Mutating a nanobody against a DUF2508 domain-containing protein

The starting design is a nanobody (VHH) that sits against a largely helical surface of its target, a DUF2508 domain-containing protein from Bacillota, and touches it with all three CDR loops. Every structure here is a computed model, and every effect on binding is predicted from those models rather than measured.

Target sequence: MPKTAAREQHVNASDLSPEQQKLLRDVLKAREEWRAAHSYFNNASDPALVDHAILLLEAAERKYMFLLKEAKAQGLTVDAF

Starting nanobody: QVQLVESGGGLVQAGGSLRLSCAVSGRTSDILLVGWFRQAPGKEREFVATIIWSGGGTLYADSVKGRFTISRDTAKNMVFLQMNSLKIEDTALYYCAVLRRGRGYRVLTPDSYSYWGQGTQVTVSS

Here is the predicted structure of the unmutated complex.
Amino acid sequence: MPKTAAREQHVNASDLSPEQQKLLRDVLKAREEWRAAHSYFNNASDPALVDHAILLLEAAERKYMFLLKEAKAQGLTVDAF
Amino acid sequence: QVQLVESGGGLVQAGGSLRLSCAVSGRTSDILLVGWFRQAPGKEREFVATIIWSGGGTLYADSVKGRFTISRDTAKNMVFLQMNSLKIEDTALYYCAVLRRGRGYRVLTPDSYSYWGQGTQVTVSS
């Protein structure tokens, strides 16, 4: 059972199921991963690492956008972003 | 289709500064990276700098780190290369280029960039 309903986004918290709470946490985690991929790219010095970093960035972006679309489809707002 | 037009090249003394601009038009939704490459006479095109269009992350060739800054203005569809502390060896034809979303990225290699501008000449004199 997810905890921390009060630490969830400023949205319809009274309607959140445990599955919706997990979805919001997954959105926030995906955002962190996307931001980390940017940092990894900025600091890559080896050509093979640079190429790897951009693949990670694209994958992280796709995951983040997918989860964000899913949250919006359920009426959840993640404007803390 | 994306079109790129470079501007801002010219003649400058060593130690001077110059700012290149790249106007990006057409379908910008597919853009992953916008980069700058340069080609000196008798040499292959070499990577200078690139910026992630959506998030603004940057990467620089070692030869230009600390001297050149890439930036972008997505509202105006512009990319810039601020070149400070210019050296004679920076003399080259400078191209901006777009790397599109897809597979098989080689970020530092010209072959991975799908669209290119005509180039703008930068000449550094002593």
């Amino acid at each position: 059972m997810p905890k921390t309903a009060a630490r969830e986004q400023h949205v319809n918290a009274s309607d959140l199921s445990p599955e919706q709470q997990k979805l919001l946490r997954d959105v926030l985690k995906a955002r962190e991963e996307w931001r980390a991929a940017h940092s990894y790219f900025n600091n890559a010095s080896d050509p093979a690492l640079v190429d790897h970093a951009i693949l990670l960035l694209e994958a992280a972006e796709r995951k983040y956008m997918f989860l964000l679309k899913e949250a919006k489809a359920q009426g959840l707002t993640v404007d803390a972003f | 289709q994306v079109q790129l037009v470079e501007s801002g090249g010219g003649l400058v003394q060593a130690g001077g500064s110059l700012r290149l601009s790249c106007a990006v038009s057409g379908r910008t939704s597919d853009i992953l990276l916008v980069g700058w490459f340069r080609q000196a006479p008798g040499k292959e095109r070499e990577f200078v700098a690139t910026i992630i269009w959506s998030g603004g992350g940057t990467l620089y060739a070692d030869s230009v780190k600390g001297r050149f800054t890439i930036s972008r203005d997505t509202a105006k569809n512009m990319v810039f290369l601020q070149m400070n502390s210019l050296k004679i060896e920076d003399t080259a034809l400078y191209y901006c280029a777009v790397l599109r979303r897809g597979r098989g990225y080689r970020v530092l290699t010209p072959d991975s960039y799908s669209y290119w501008g005509q180039g703008t000449q930068v000449t550094v004199s002593s």

Residues are numbered sequentially along each chain, not by an antibody scheme. In CDR1, Leu32 and Leu33 rest on target Ile54. In CDR2, Thr50, Ile52 and Leu59 gather around target Phe41, with Ile52 also reaching target His38, Ile54 and Leu57, and Leu59 reaching target Val50. The backbone of binder Thr58 hydrogen bonds to target Asn42.

In CDR3, Arg101 forms a salt bridge with target Glu61, while Tyr105 lies across target Ile54, Leu55 and Glu58 and hydrogen bonds to that glutamate. Binder Val107 covers target Val50 and Ile54 and makes a backbone hydrogen bond to target Asp51, and its neighbor Leu108 leans on target Pro47. Each variant is built on, and compared with, the best design so far, called the template.

R106Y, in CDR3, is predicted to be neutral. The arginine only grazes target Asp51, whereas the tyrosine residue makes a backbone hydrogen bond with it. Meanwhile, binder Leu32 loses its packing against target Ile54, as does binder Tyr105 against target Glu58, so gains and losses may cancel. The template keeps Arg106.

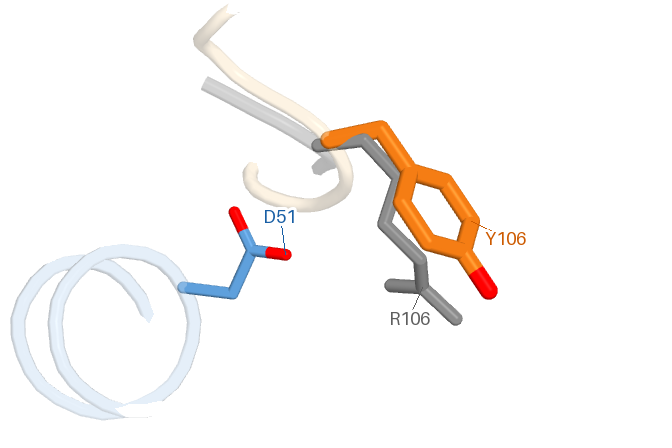
R106Y beside target Asp51, with the old side chain in gray, the new one in orange and the target in blue. Only one of the repeated predictions is pictured each time, with dashes for its possible hydrogen bonds; only those that persist from model to model count as bonds in the text.

G102H, also in CDR3, ranks about level with the template. Glycine hardly meets target Glu58, while histidine hydrogen bonds to it through both backbone and side chain, and binder Leu32 gains contact with it too. The extra bonds bring no clear advantage, perhaps because they replace bonds to water. Gly102 stays.

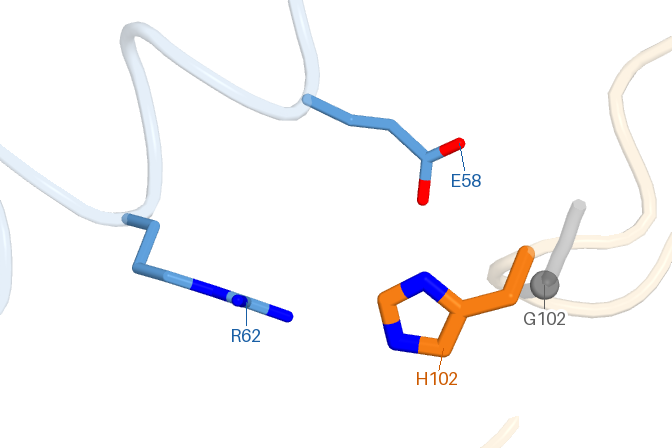
G102H with target Glu58 and Arg62.

In CDR1, L32M is expected to leave affinity about the same. Methionine preserves the contact that leucine makes with target Ile54 and extends to target Glu58. Either hydrophobic side chain seems adequate, and the mutation is not kept.

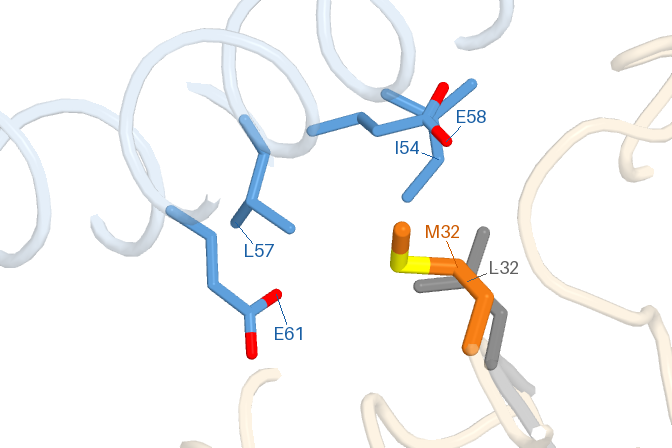
L32M with target Ile54, Leu57, Glu58 and Glu61.

The CDR2 variant G57H is expected to be a weaker binder. Glycine lightly brushes target His38, Phe41 and Asn42, and with histidine in its place the nanobody cannot be positioned with confidence. A ring may be too bulky so close to the target, although there is no reliable structure to show it. The template is unchanged.

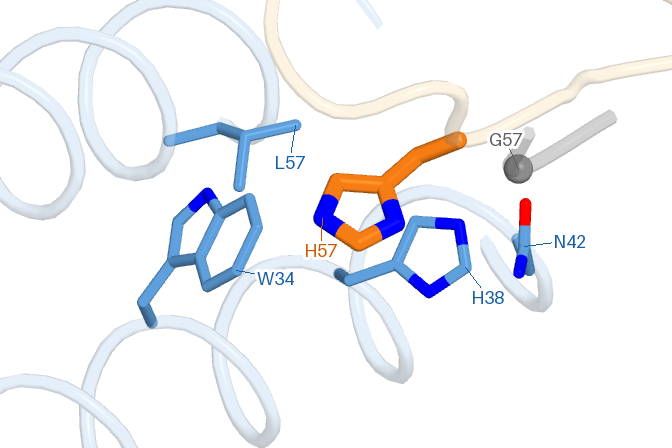
G57H with target Trp34, His38, Asn42 and Leu57.

R101K, in CDR3, ranks neither better nor worse. The salt bridge to target Glu61 gives way to faint contact with target Glu58 and Glu61. Binder Tyr105 lets go of target Ile54 and Glu58, while binder Arg106 gains a backbone hydrogen bond to target Asp51. A positive charge near the glutamates may be enough, even without a fixed salt bridge. Arg101 remains.

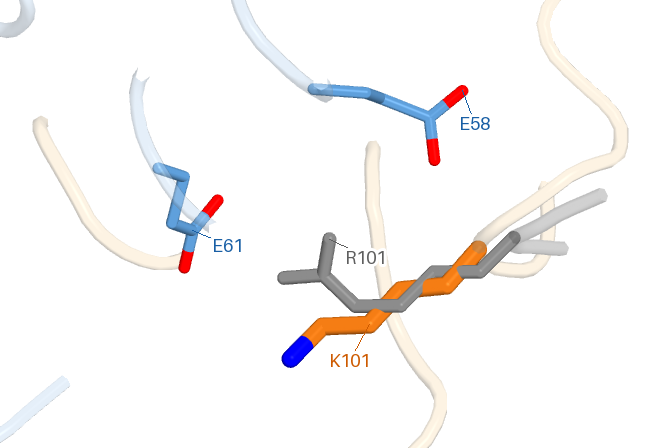
R101K with target Glu58 and Glu61.

I52F, in CDR2, is predicted to be deleterious. Isoleucine nestles among target His38, Phe41, Ile54 and Leu57, but the phenylalanine variant has no dependable bound arrangement, so its contacts cannot explain the result. Adding an aromatic ring is apparently not sufficient to improve this site, and the variant is set aside.

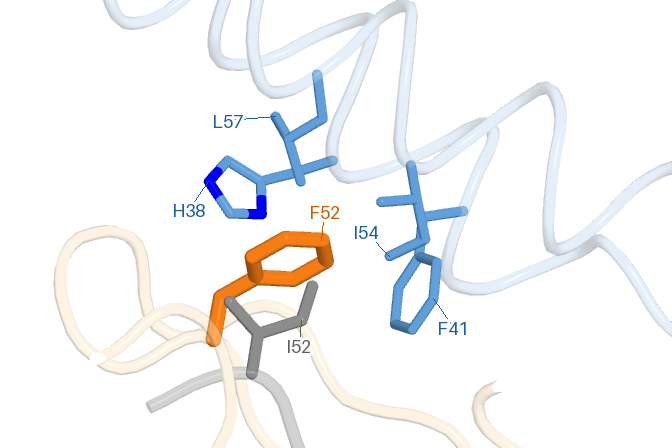
I52F with target His38, Phe41, Ile54 and Leu57.

G55N, in the same loop, is expected to reduce affinity. Glycine makes only glancing contact with target His38, and asparagine leaves the placement of the nanobody uncertain. Glycine can adopt backbone angles that are costly for most residues and takes up little room, and either property could matter here. Gly55 is retained.

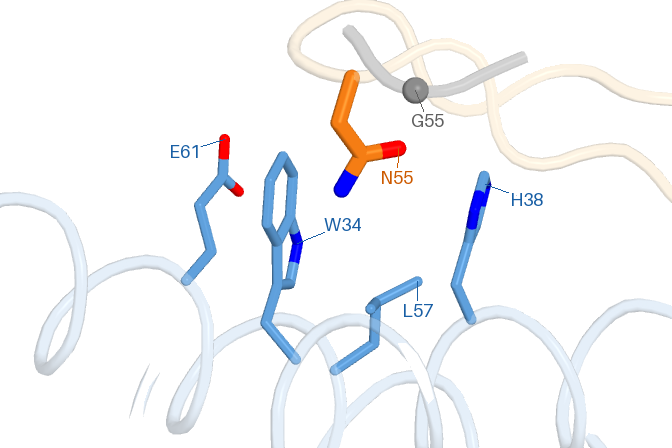
G55N with target Trp34, His38, Leu57 and Glu61.

S54I, also in CDR2, is expected to enhance affinity. Serine scarcely reaches target Glu61, whereas isoleucine settles against Phe81, in a loop of the target. This hydrophobic contact plausibly outweighs the accompanying loss of binder Tyr105's contacts with target Ile54 and Glu58. The variant becomes the template, so both chains now have an Ile54.

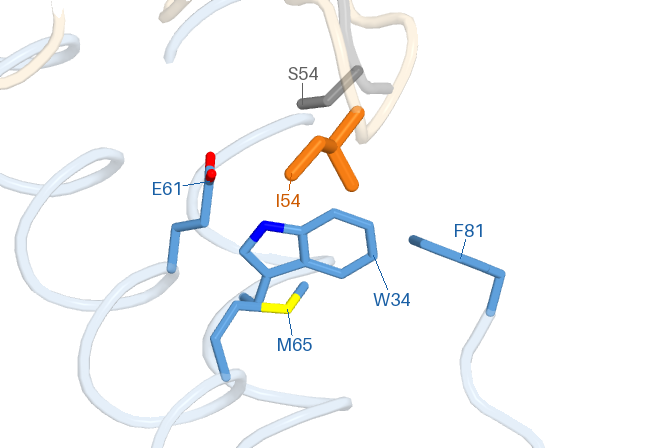
S54I with target Trp34, Glu61, Met65 and Phe81.

On this template, G57A is predicted to be neutral. Where glycine skims target His38, Phe41 and Asn42, alanine presses against His38. Binder Tyr105 recovers its contacts with target Ile54 and Glu58, but binder Ile52 loses target His38, and binder Gly102 loses a backbone hydrogen bond to target Glu58. This looks like an even trade, and the template keeps glycine.

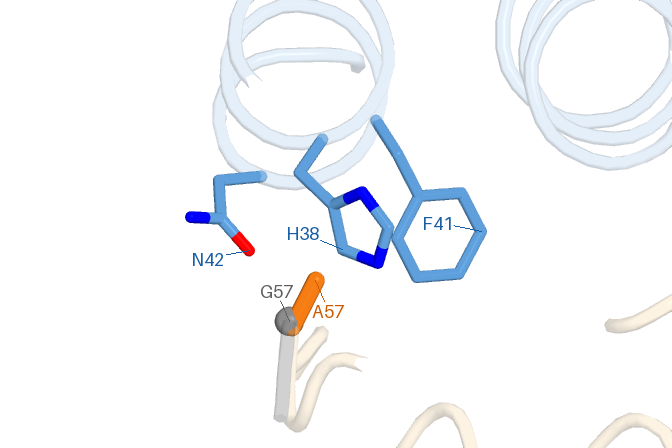
G57A with target His38, Phe41 and Asn42.

R101D ranks far worse than the template. It removes the arginine that pairs with target Glu61, and no trustworthy model of the complex emerges. Aspartate would put a negative charge near target Glu58 and Glu61, making repulsion a likely contributor. The mutation is dropped.

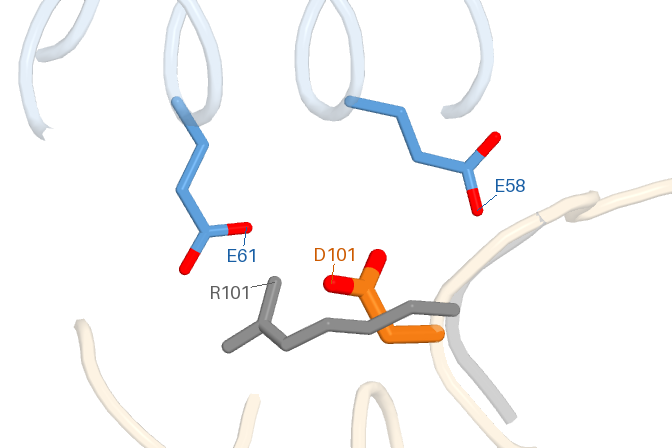
R101D with target Glu58 and Glu61.

I52Y ranks better than the template. Isoleucine here contacts target His38, Phe41 and Leu57. Tyrosine keeps His38 and Leu57, gives up Phe41, and both packs against and hydrogen bonds to target Trp34 and Glu61. Binder Ile54 shifts from target Phe81 to Trp34, and binder Tyr105 regains target Ile54 and its hydrogen bond to target Glu58. In exchange, binder Thr50 leaves target Phe41, and binder Gly102 loses its bond to target Glu58.

Tyrosine differs from phenylalanine only by a hydroxyl, so that group's hydrogen bonds are a reasonable explanation for the gain. The comparison is imperfect, however, because I52F was made with serine at binder position 54. The template now carries S54I and I52Y.

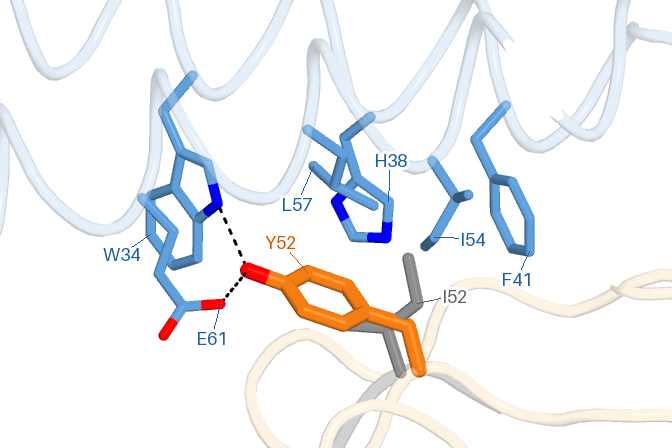
I52Y with target Trp34, His38, Phe41, Ile54, Leu57 and Glu61.

With I54L, the nanobody is expected to bind about as strongly as before. Isoleucine contacts target Trp34, and leucine adds target Glu61 and Met65. Binder Tyr52 picks up target Phe41 and CDR3 gains backbone hydrogen bonds, but binder Tyr105 loses its hold on target Ile54 and Glu58. Both branched hydrophobic residues appear to suit the position, and isoleucine stays.

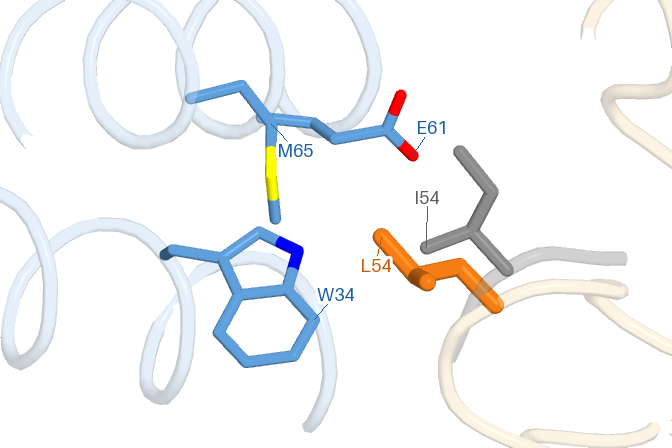
Binder mutation I54L with target Trp34, Glu61 and Met65.

R101L is predicted to be strongly deleterious. Leucine cannot replace the salt bridge to target Glu61, and the binding geometry becomes unreliable. Since lysine is tolerated while aspartate and leucine are not, albeit on different templates, the site seems to need a positive charge and not merely the absence of a negative one. Arg101 is kept.

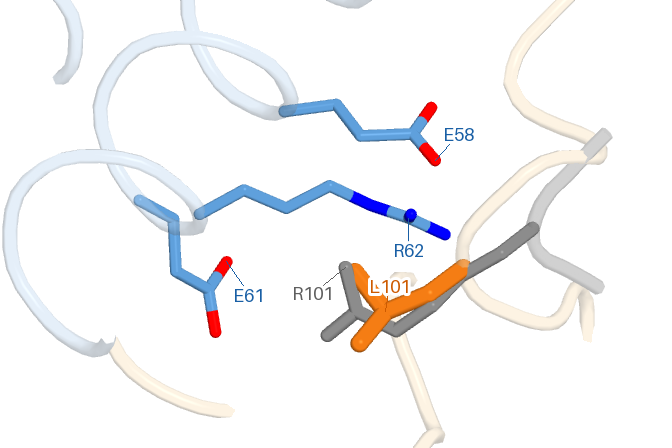
R101L with target Glu58, Glu61 and Arg62.

G57H, now alongside binder Tyr52 and Ile54, is expected to reduce affinity greatly. Glycine in this template makes a backbone hydrogen bond to target His38, which histidine exchanges for packing against target His38 and Phe41. Binder Thr58 loses its bond to target Asn42, and binder Leu32 and Tyr105 come off target Ile54. The ring may be wedging the surfaces apart, a cost that new backbone bonds from binder Gly102 and Arg106 do not appear to repay. Histidine is again rejected.

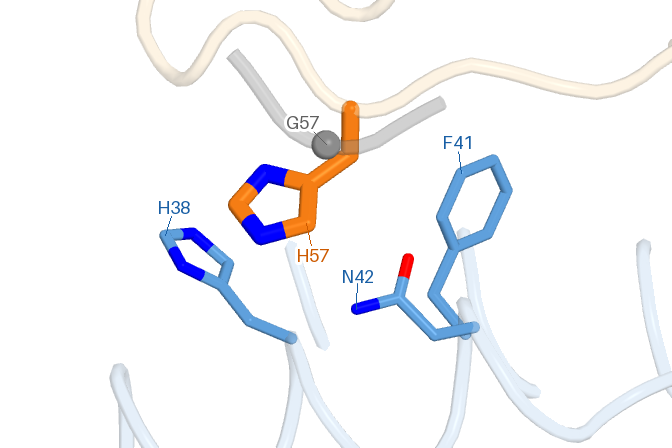
G57H with target His38, Phe41 and Asn42.

The CDR3 variant L108D is expected to be a weaker binder. Leucine rests on target Pro47, while aspartate finds no lasting partner. Binder Ile54 and Tyr105 also lose contacts, although binder Tyr52, Gly55 and Gly102 gain some. A charged group is probably a poor match for the nonpolar proline ring, and Leu108 stays.

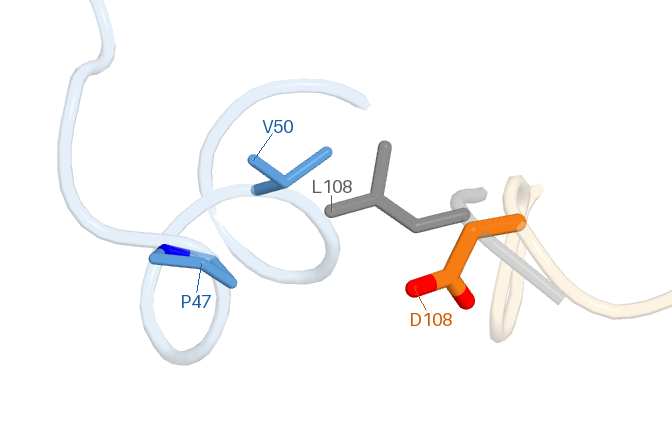
L108D with target Pro47 and Val50.

For Y105Q, in the same loop, the predicted effect is neutral. Tyrosine covers target Ile54 and Leu55 and hydrogen bonds to target Glu58, whereas glutamine just brushes target Asp51. Binder Val107 also loses target Val50. Compensation may come from binder Tyr52 meeting target Phe41, and from backbone bonds linking binder Gly102 and Arg106 to target Glu58 and Asp51, respectively. The template retains Tyr105.

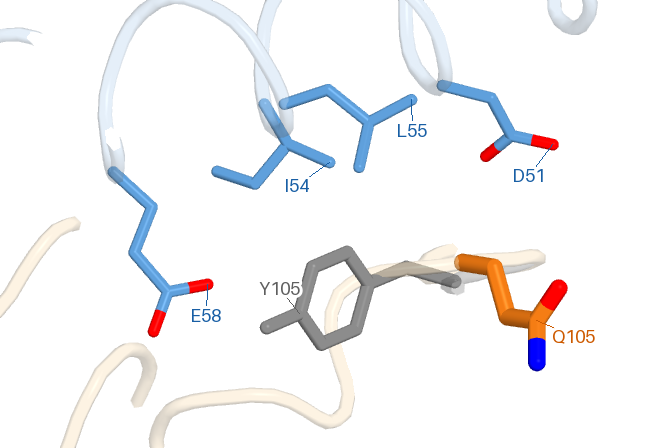
Y105Q with target Asp51, Ile54, Leu55 and Glu58.

G57A, now alongside binder Tyr52 and Ile54, is expected to enhance affinity greatly. Glycine's backbone hydrogen bond to target His38 is replaced by packing against both target His38 and Phe41, with no contacts lost elsewhere. A methyl group seems to fill a space too small for histidine. The same mutation is neutral on the template with Ile52, so its value appears to depend on Tyr52, perhaps because tyrosine leaves target Phe41 available. The mutation joins the template.

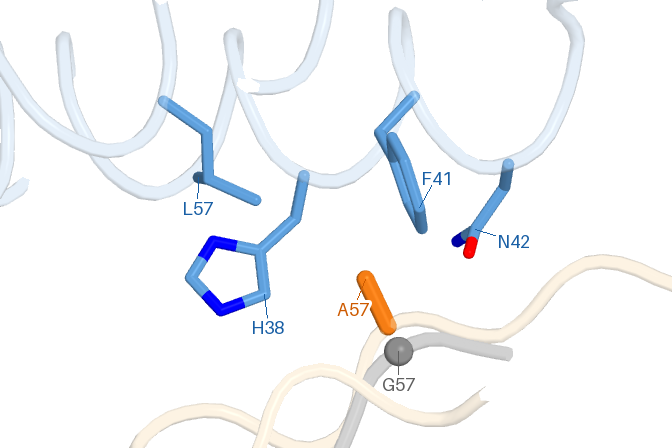
G57A with target His38, Phe41, Asn42 and Leu57.

The best design overall combines I52Y, S54I and G57A, all in CDR2. It ranks far better than the starting design, and its interface is modelled with confidence. In that model, binder Arg101 forms salt bridges with both target Glu58 and Glu61, and binder Gly55 makes a backbone hydrogen bond to target His38.

Final nanobody: QVQLVESGGGLVQAGGSLRLSCAVSGRTSDILLVGWFRQAPGKEREFVATIYWIGGATLYADSVKGRFTISRDTAKNMVFLQMNSLKIEDTALYYCAVLRRGRGYRVLTPDSYSYWGQGTQVTVSS

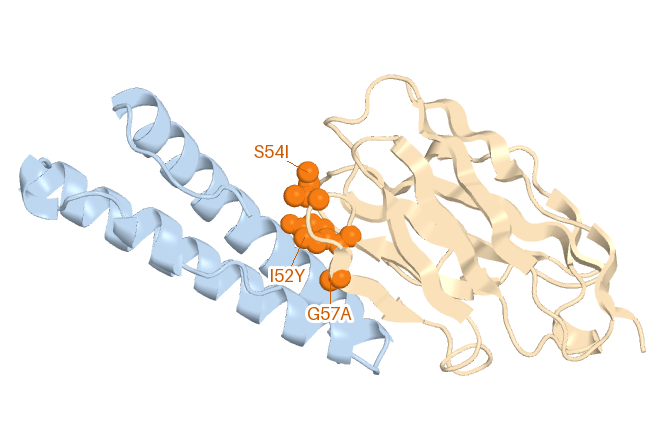
The whole final complex, with the target in pale blue, the binder in pale orange and the side chains that differ from the start as orange spheres.

Against this target, the predictions favor a binder that covers the nonpolar helical surface and places a positive charge beside target Glu58 and Glu61. Arginine at binder position 101 supplies that charge, and lysine is comparable in the starting design. In CDR2, they favor tyrosine at 52 to hydrogen bond with target Trp34 and Glu61, isoleucine or leucine at 54 against target Trp34 and, once Tyr52 is present, alanine at 57 against target His38 and Phe41. Binder Leu33, Leu59, Val107 and Leu108 provide hydrophobic cover for the patch formed by target Pro47, Val50 and Ile54, though only Leu108 among them is tested by mutation.

Binder positions 32, 102, 105 and 106 tolerate the substitutions tried, with no clear benefit even when contacts are added. The predictions argue against losing the positive charge at binder position 101, and against histidine at 57, asparagine at 55, aspartate at 108 and, at least in the starting design, phenylalanine at 52.